Side-chain edits in a minibinder against a HicB family antitoxin

The starting design was a helical minibinder of 84 residues, modelled with its first and third helices against a type II toxin-antitoxin system HicB family antitoxin from the Terrabacteria group. All structures and outcomes described here were computed, and none rests on a binding measurement.

Target sequence: MTRNKDLSYYLSLPYTIELIPDEDGFWFAQIPLLRGCMTQGASRAEALEMLDDAKRLWLESALARGIPIPEPAVARSAR

Starting binder sequence: SKLNQLRIKVMGLLSKAKKALNMAEAGEDPKEVKSRLKENEKTHKELAAAVEKVEDEAGKGGLKWLLATIKDIFGETKEALKRN

Backbone model:
Amino acid sequence: MTRNKDLSYYLSLPYTIELIPDEDGFWFAQIPLLRGCMTQGASRAEALEMLDDAKRLWLESALARGIPIPEPAVARSAR
Amino acid sequence: SKLNQLRIKVMGLLSKAKKALNMAEAGEDPKEVKSRLKENEKTHKELAAAVEKVEDEAGKGGLKWLLATIKDIFGETKEALKRN
């Protein structure tokens, strides 16, 4: 059943994002709930921009292969 | 943090593979698309070998399905090149 849970649905969910500075002034960005969805950028803005693209690719790939996509707790509360 | 570096590299390859596919579908320079595909396939082999050495089964499993998706994209790119 593909009703209601397409790419658009998951892109709208409030996934937590982590930004982690490293010693060389670069930034890791990740969505911990989406395992493997991690990027790196030279600035916070670049890392977040890269993560937005990575999130889209991760979700598309998971949908294509039928991998269960975890939802943030807030989504479960929202009715 | 070895697992984190692999995650970054695998996501980077997914992005590159998708870019080459988009170029192929748009009918862009097929020589450049073939060159990117060849380089991406080489990187895929290297990353797949590195992922096989990961001892964390949950981390390995997460990367293995991404690597399989990338390989599917290589096939799609080859089909798009045939269509010109």

On binder helix 1, Asn4, Arg7 and Ile8 lay against a loop and strand surface of the target that included Phe28, Gly36 and Met38. Binder Met11, Leu14 and Lys18 reached the target helix around Ala54, Leu57 and Trp58. From binder helix 3, Trp65, Leu66 and Thr69 covered target Trp58, Ser61, Ala62 and Ile67, while binder Asp72 formed a salt bridge with target Arg65. Each step edited the parent, meaning the best design up to that point, and was compared with it.

1. N4S/Q5M replaced binder Asn4, which rested on target Met38, and binder Gln5, which grazed target Phe28. Predicted binding was far weaker, and the model could not place the variant reliably. The shorter serine may have left Met38 uncovered, but the two edits were not separated.

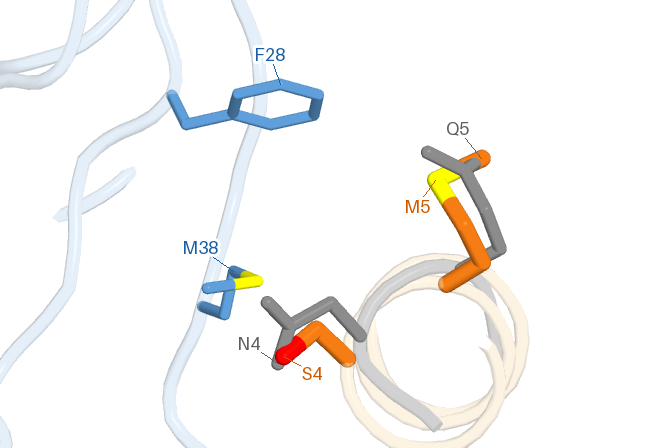
N4S/Q5M laid onto the parent's pose, with old side chains in gray, new ones in orange, and target Phe28 and Met38 in blue. Each close-up shows one of several predicted models, with close polar atoms joined by dashes; the discussion ignores those that don't recur across predictions.

2. A58E altered binder Ala58, a helix 3 residue in marginal contact with target Arg35. The variant was predicted to bind better and became the parent. Glu58 made a backbone hydrogen bond with Arg35, and binder Thr69 gained contact with target Arg65. An acidic residue probably suited the positive charge on this target loop, although no salt bridge appeared there at this step.

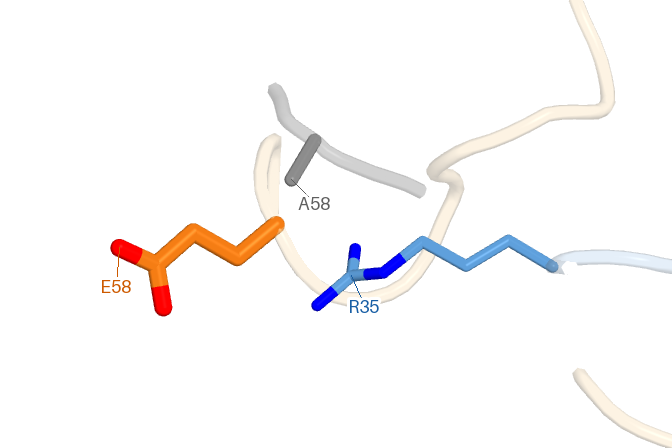
A58E beside target Arg35.

3. W65V exchanged binder Trp65, which lay across target Trp58, Ser61, Ala62 and Ile67, for valine. The edit was predicted to destabilize the complex greatly. Val65 reached only Ile67, and binder Thr69 lost target Arg65, though binder Glu58 now packed against target Arg35. Valine was presumably too small to cover the helix face that the indole ring had spanned.

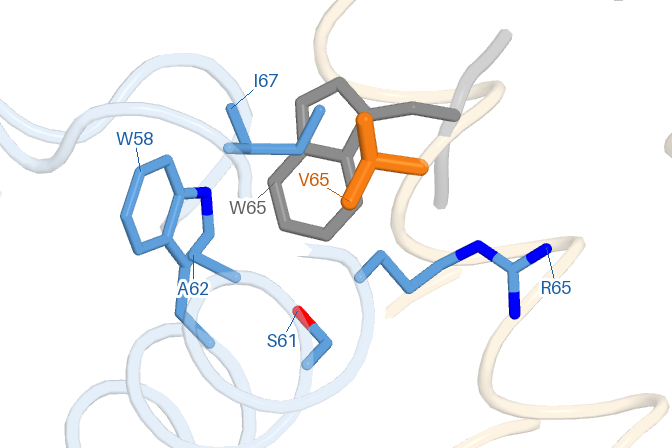
W65V with target Trp58, Ser61, Ala62, Arg65 and Ile67.

4. R7Y/K18I changed two residues of binder helix 1: Arg7, which in this parent leaned on target Met38, and Lys18, which lay against target Leu57. By the model, the variant was much less likely to bind, and its placement was uncertain. The tyrosine hydroxyl or the loss of the long, charged lysine could have been responsible, but neither edit was tested alone.

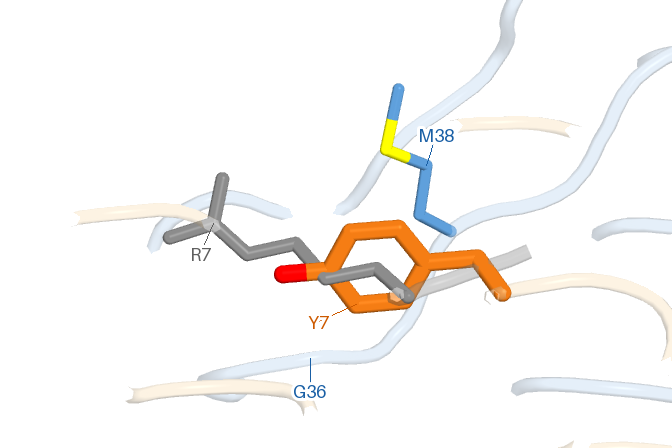
R7Y near target Gly36 and Met38.

5. G61E added a side chain at binder Gly61, where helix 3 skimmed target Arg35 and Gly36. Predicted binding was much weaker. Glu61 found no lasting partner, and the binder lost both the Glu58 hydrogen bond to target Arg35 and the Leu66 contact with target Trp58. Glycine may have allowed a close approach to the loop that a larger residue prevented.

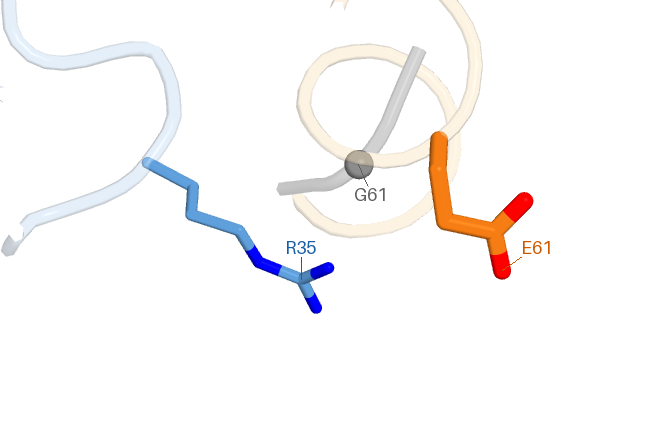
G61E next to target Arg35.

6. M11A shortened binder Met11, which sat among target Gly36, Cys37 and Ala54. The design was predicted to bind far more weakly, with no dependable arrangement on the target. Methionine probably filled the space between the target's loop and helix, beyond the reach of a methyl group.

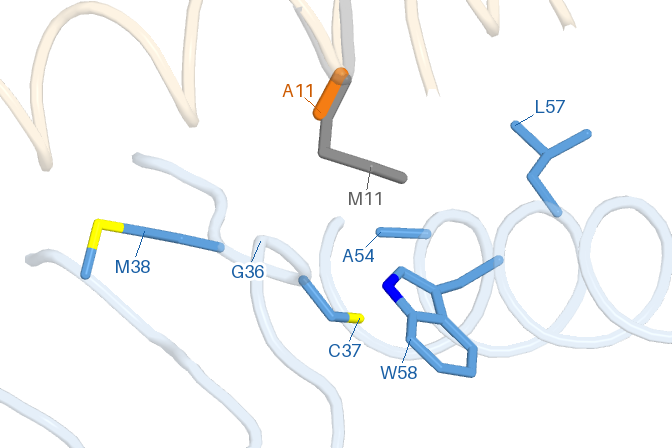
M11A laid onto the parent's pose, with target Gly36, Cys37, Met38, Ala54, Leu57 and Trp58.

7. G61L/L66V edited binder Gly61, which lightly touched target Arg35 and Gly36, and binder Leu66, which met target Trp58. Together the edits were predicted to destabilize the complex severely, leaving no trustworthy pose. Crowding at position 61 would agree with step 5, although the shorter side chain at 66 may also have contributed.

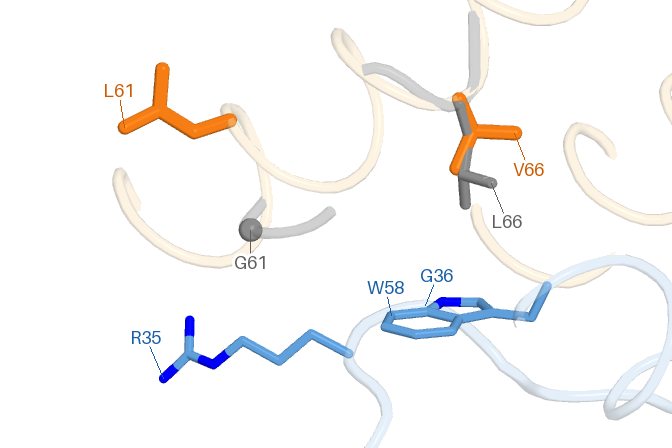
G61L/L66V laid onto the parent's pose, with target Arg35, Gly36 and Trp58.

8. R7I/E58D replaced binder Arg7, in contact with target Met38, and binder Glu58, hydrogen-bonded to target Arg35. The variant was predicted to bind far worse, and its contacts could not be assigned with confidence. Isoleucine branches close to the backbone and may have lacked the reach needed at position 7, but this step alone could not apportion the loss.

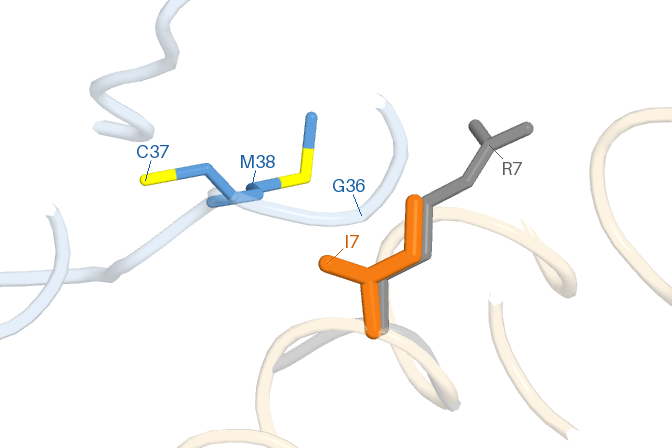
R7I laid onto the parent's pose, near target Gly36, Cys37 and Met38.

9. E58D alone shortened binder Glu58, which had the backbone hydrogen bond with target Arg35. Predicted binding was weaker. Yet Asp58 kept that bond and added a salt bridge to Arg35, and binder Thr69 hydrogen-bonded to target Arg65, so the contacts did not explain the result. Aspartate's lower preference for helices was one possible cause. The larger loss in step 8 suggested that R7I had carried a cost of its own.

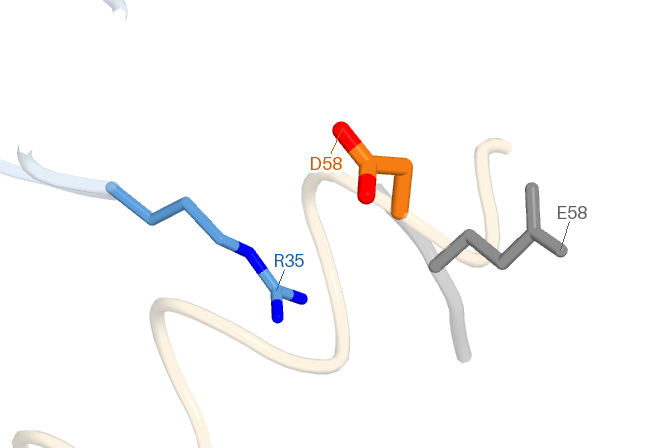
E58D beside target Arg35.

10. G61E/K71E combined an edit at binder Gly61, on the fringe of target Arg35 and Gly36, with one at binder Lys71, which had no persistent target contact. The model rated this variant far less likely to bind. Glu61 only brushed Arg35, and although binder Thr69 gained a hydrogen bond to target Arg65, binder Glu58 and Leu66 lost the same contacts as in step 5. That repetition pointed to G61E as the main cause.

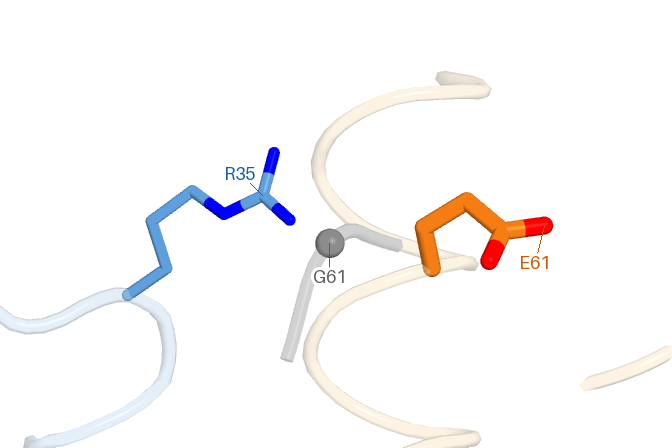
G61E with target Arg35.

11. L66T put a small polar residue in place of binder Leu66, which rested against target Trp58. The variant was predicted to bind much more weakly and had no well-defined pose. With step 7, this suggested that short, branched side chains suited the position poorly, whether through lost packing or a less stable helix 3.

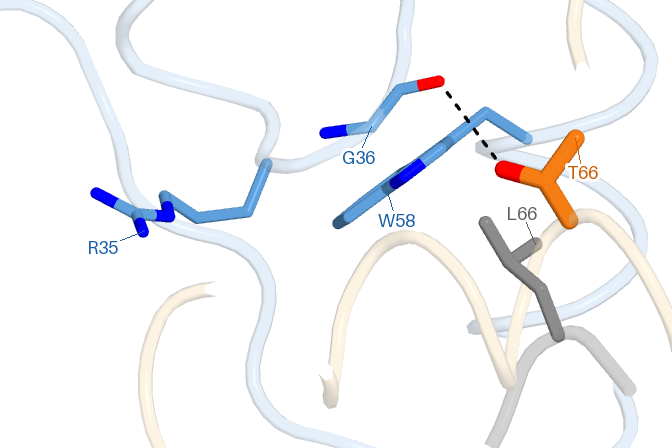
L66T with target Arg35, Gly36 and Trp58.

12. D72G removed the side chain of binder Asp72, the salt-bridge partner of target Arg65. A large destabilization of the complex was predicted, and no reliable placement emerged. Both the missing charge pair and glycine's tendency to loosen a helix probably mattered.

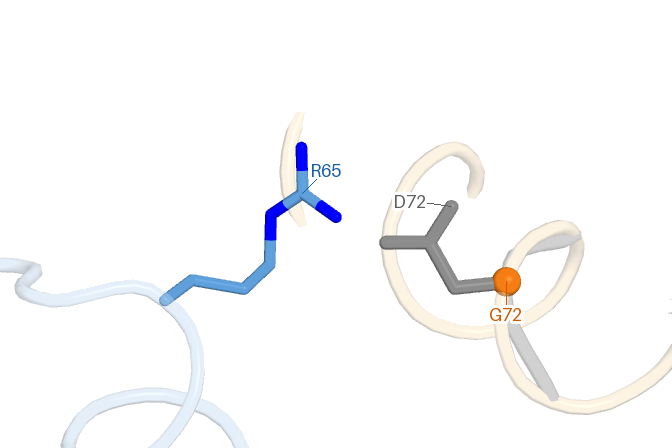
D72G laid onto the parent's pose, beside target Arg65.

13. R7F substituted phenylalanine for binder Arg7, which lay against target Met38. Predicted binding was far stronger, and this design, carrying A58E/R7F, became the parent. Phe7 covered both target Gly36 and Met38. Along the same helix, binder Met11 reached target Trp58, binder Ser15 hydrogen-bonded to target Asp53, and binder Lys18 formed a salt bridge with target Glu60. Binder helix 3 gave up the Glu58 hydrogen bond and the packing of Leu66 and Thr69 against target Trp58 and Arg65, respectively. A flat, nonpolar ring probably fitted over the glycine and seated helix 1 better. The contrast with step 4 could have reflected either tyrosine's hydroxyl or the accompanying K18I.

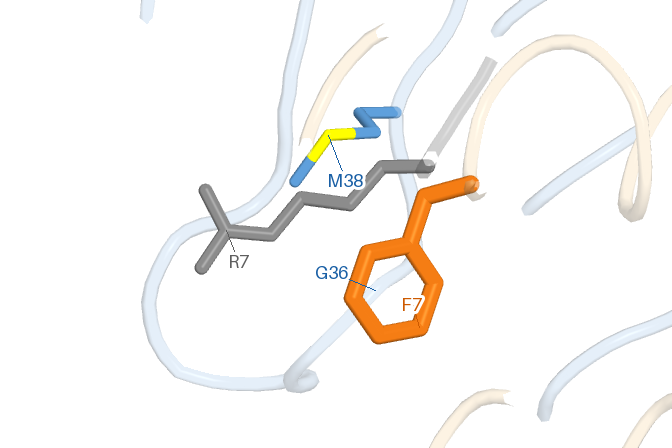
R7F with target Gly36 and Met38.

14. I8T/D56E changed binder Ile8, nestled among target Phe28, Met38, Thr39 and Gln40, and the binder loop residue Asp56, which just reached target Arg35. The variant was predicted to bind much worse and could not be positioned with confidence. Loss of nonpolar bulk against the target strands seemed the likelier cause, although D56E could not be excluded.

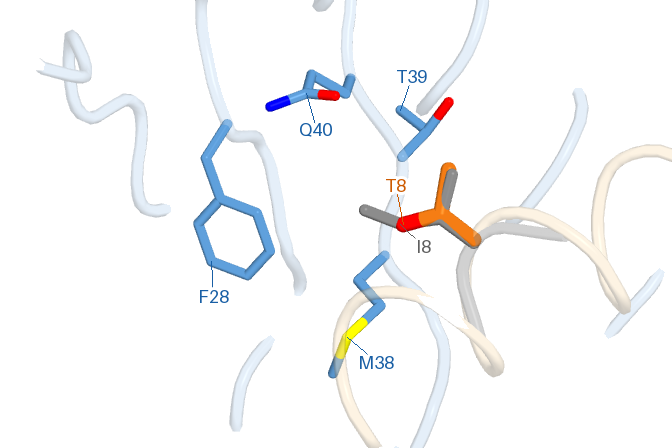
I8T laid onto the parent's pose, with target Phe28, Met38, Thr39 and Gln40.

15. G62I/I73W enlarged binder Gly62 and Ile73, two helix 3 residues without a consistent target contact. The design was predicted to bind more tightly, and both edits passed into the parent. Ile62 packed against target Arg35, Trp73 lay on target Leu57, and binder Thr69 gained a hydrogen bond to target Ser61. The added nonpolar surface probably extended the interface in both directions along helix 3, but neither edit could be credited separately.

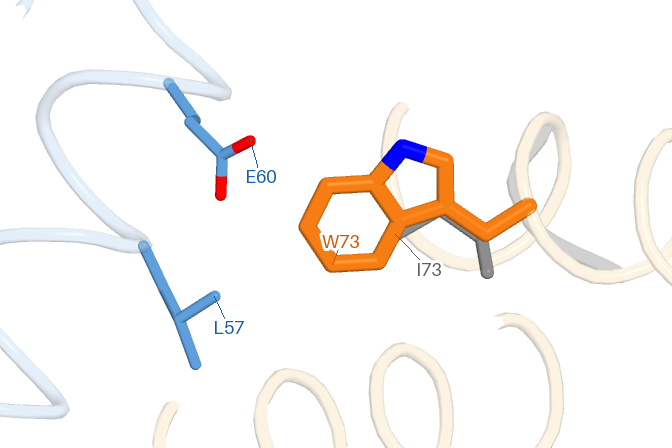
I73W near target Leu57 and Glu60.

16. I8K/L14Y replaced binder Ile8, then touching target Phe28, Met38 and Thr39, and binder Leu14, which adjoined target Leu57. By the model, binding was far less likely, and the pose was unresolved. A charge on the largely nonpolar strand surface may have been costly, in keeping with step 14, though the bulkier Tyr14 could also have interfered.

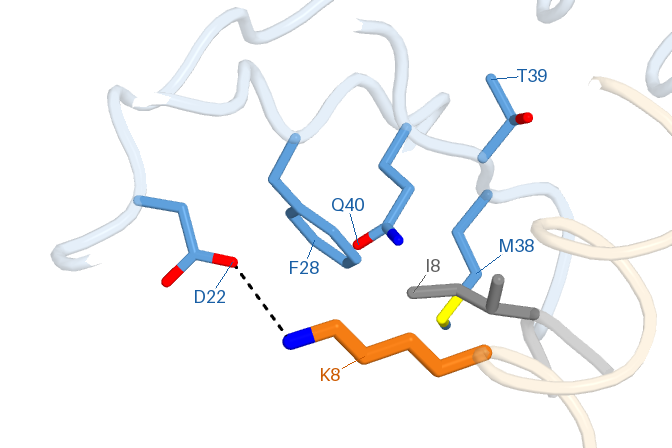
I8K with target Asp22, Phe28, Met38, Thr39 and Gln40.

The best design overall was that of step 15, which differed from the start by R7F/A58E/G62I/I73W. It was predicted to bind far better than the starting design, and its interface was modelled with confidence.

Final binder sequence: SKLNQLFIKVMGLLSKAKKALNMAEAGEDPKEVKSRLKENEKTHKELAAAVEKVEDEEGKGILKWLLATIKDWFGETKEALKRN

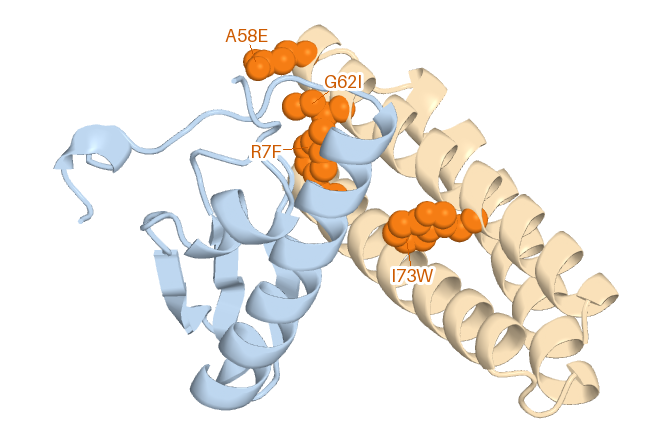
The final complex, with the target in pale blue, the binder in pale orange, and the side chains changed by R7F/A58E/G62I/I73W as orange spheres.

Against the target's strands and the adjoining loop, the predictions favored nonpolar side chains on binder helix 1: a phenyl ring at position 7 over target Gly36 and Met38, and isoleucine at 8 against target Phe28, Met38 and Thr39. Along the target helix, they favored the long binder Met11 and the broad Trp65, with binder Leu14 and Trp73 covering target Leu57.

Polar partners surrounded this core in the final model. Binder Asp56 and Glu58 paired with target Arg35, which also supported binder Ile62. Binder Asp72 paired with target Arg65 and binder Lys18 with target Glu60, while binder Ser15 and Thr69 hydrogen-bonded to target Asp53 and Ser61, respectively.

The predictions disfavored shrinking binder Met11, Trp65 or Leu66, shortening Glu58, removing the Asp72 side chain, and replacing Gly61 with a large residue. Polar or charged residues at binder position 8 also appeared unfavorable, although that evidence came only from paired edits.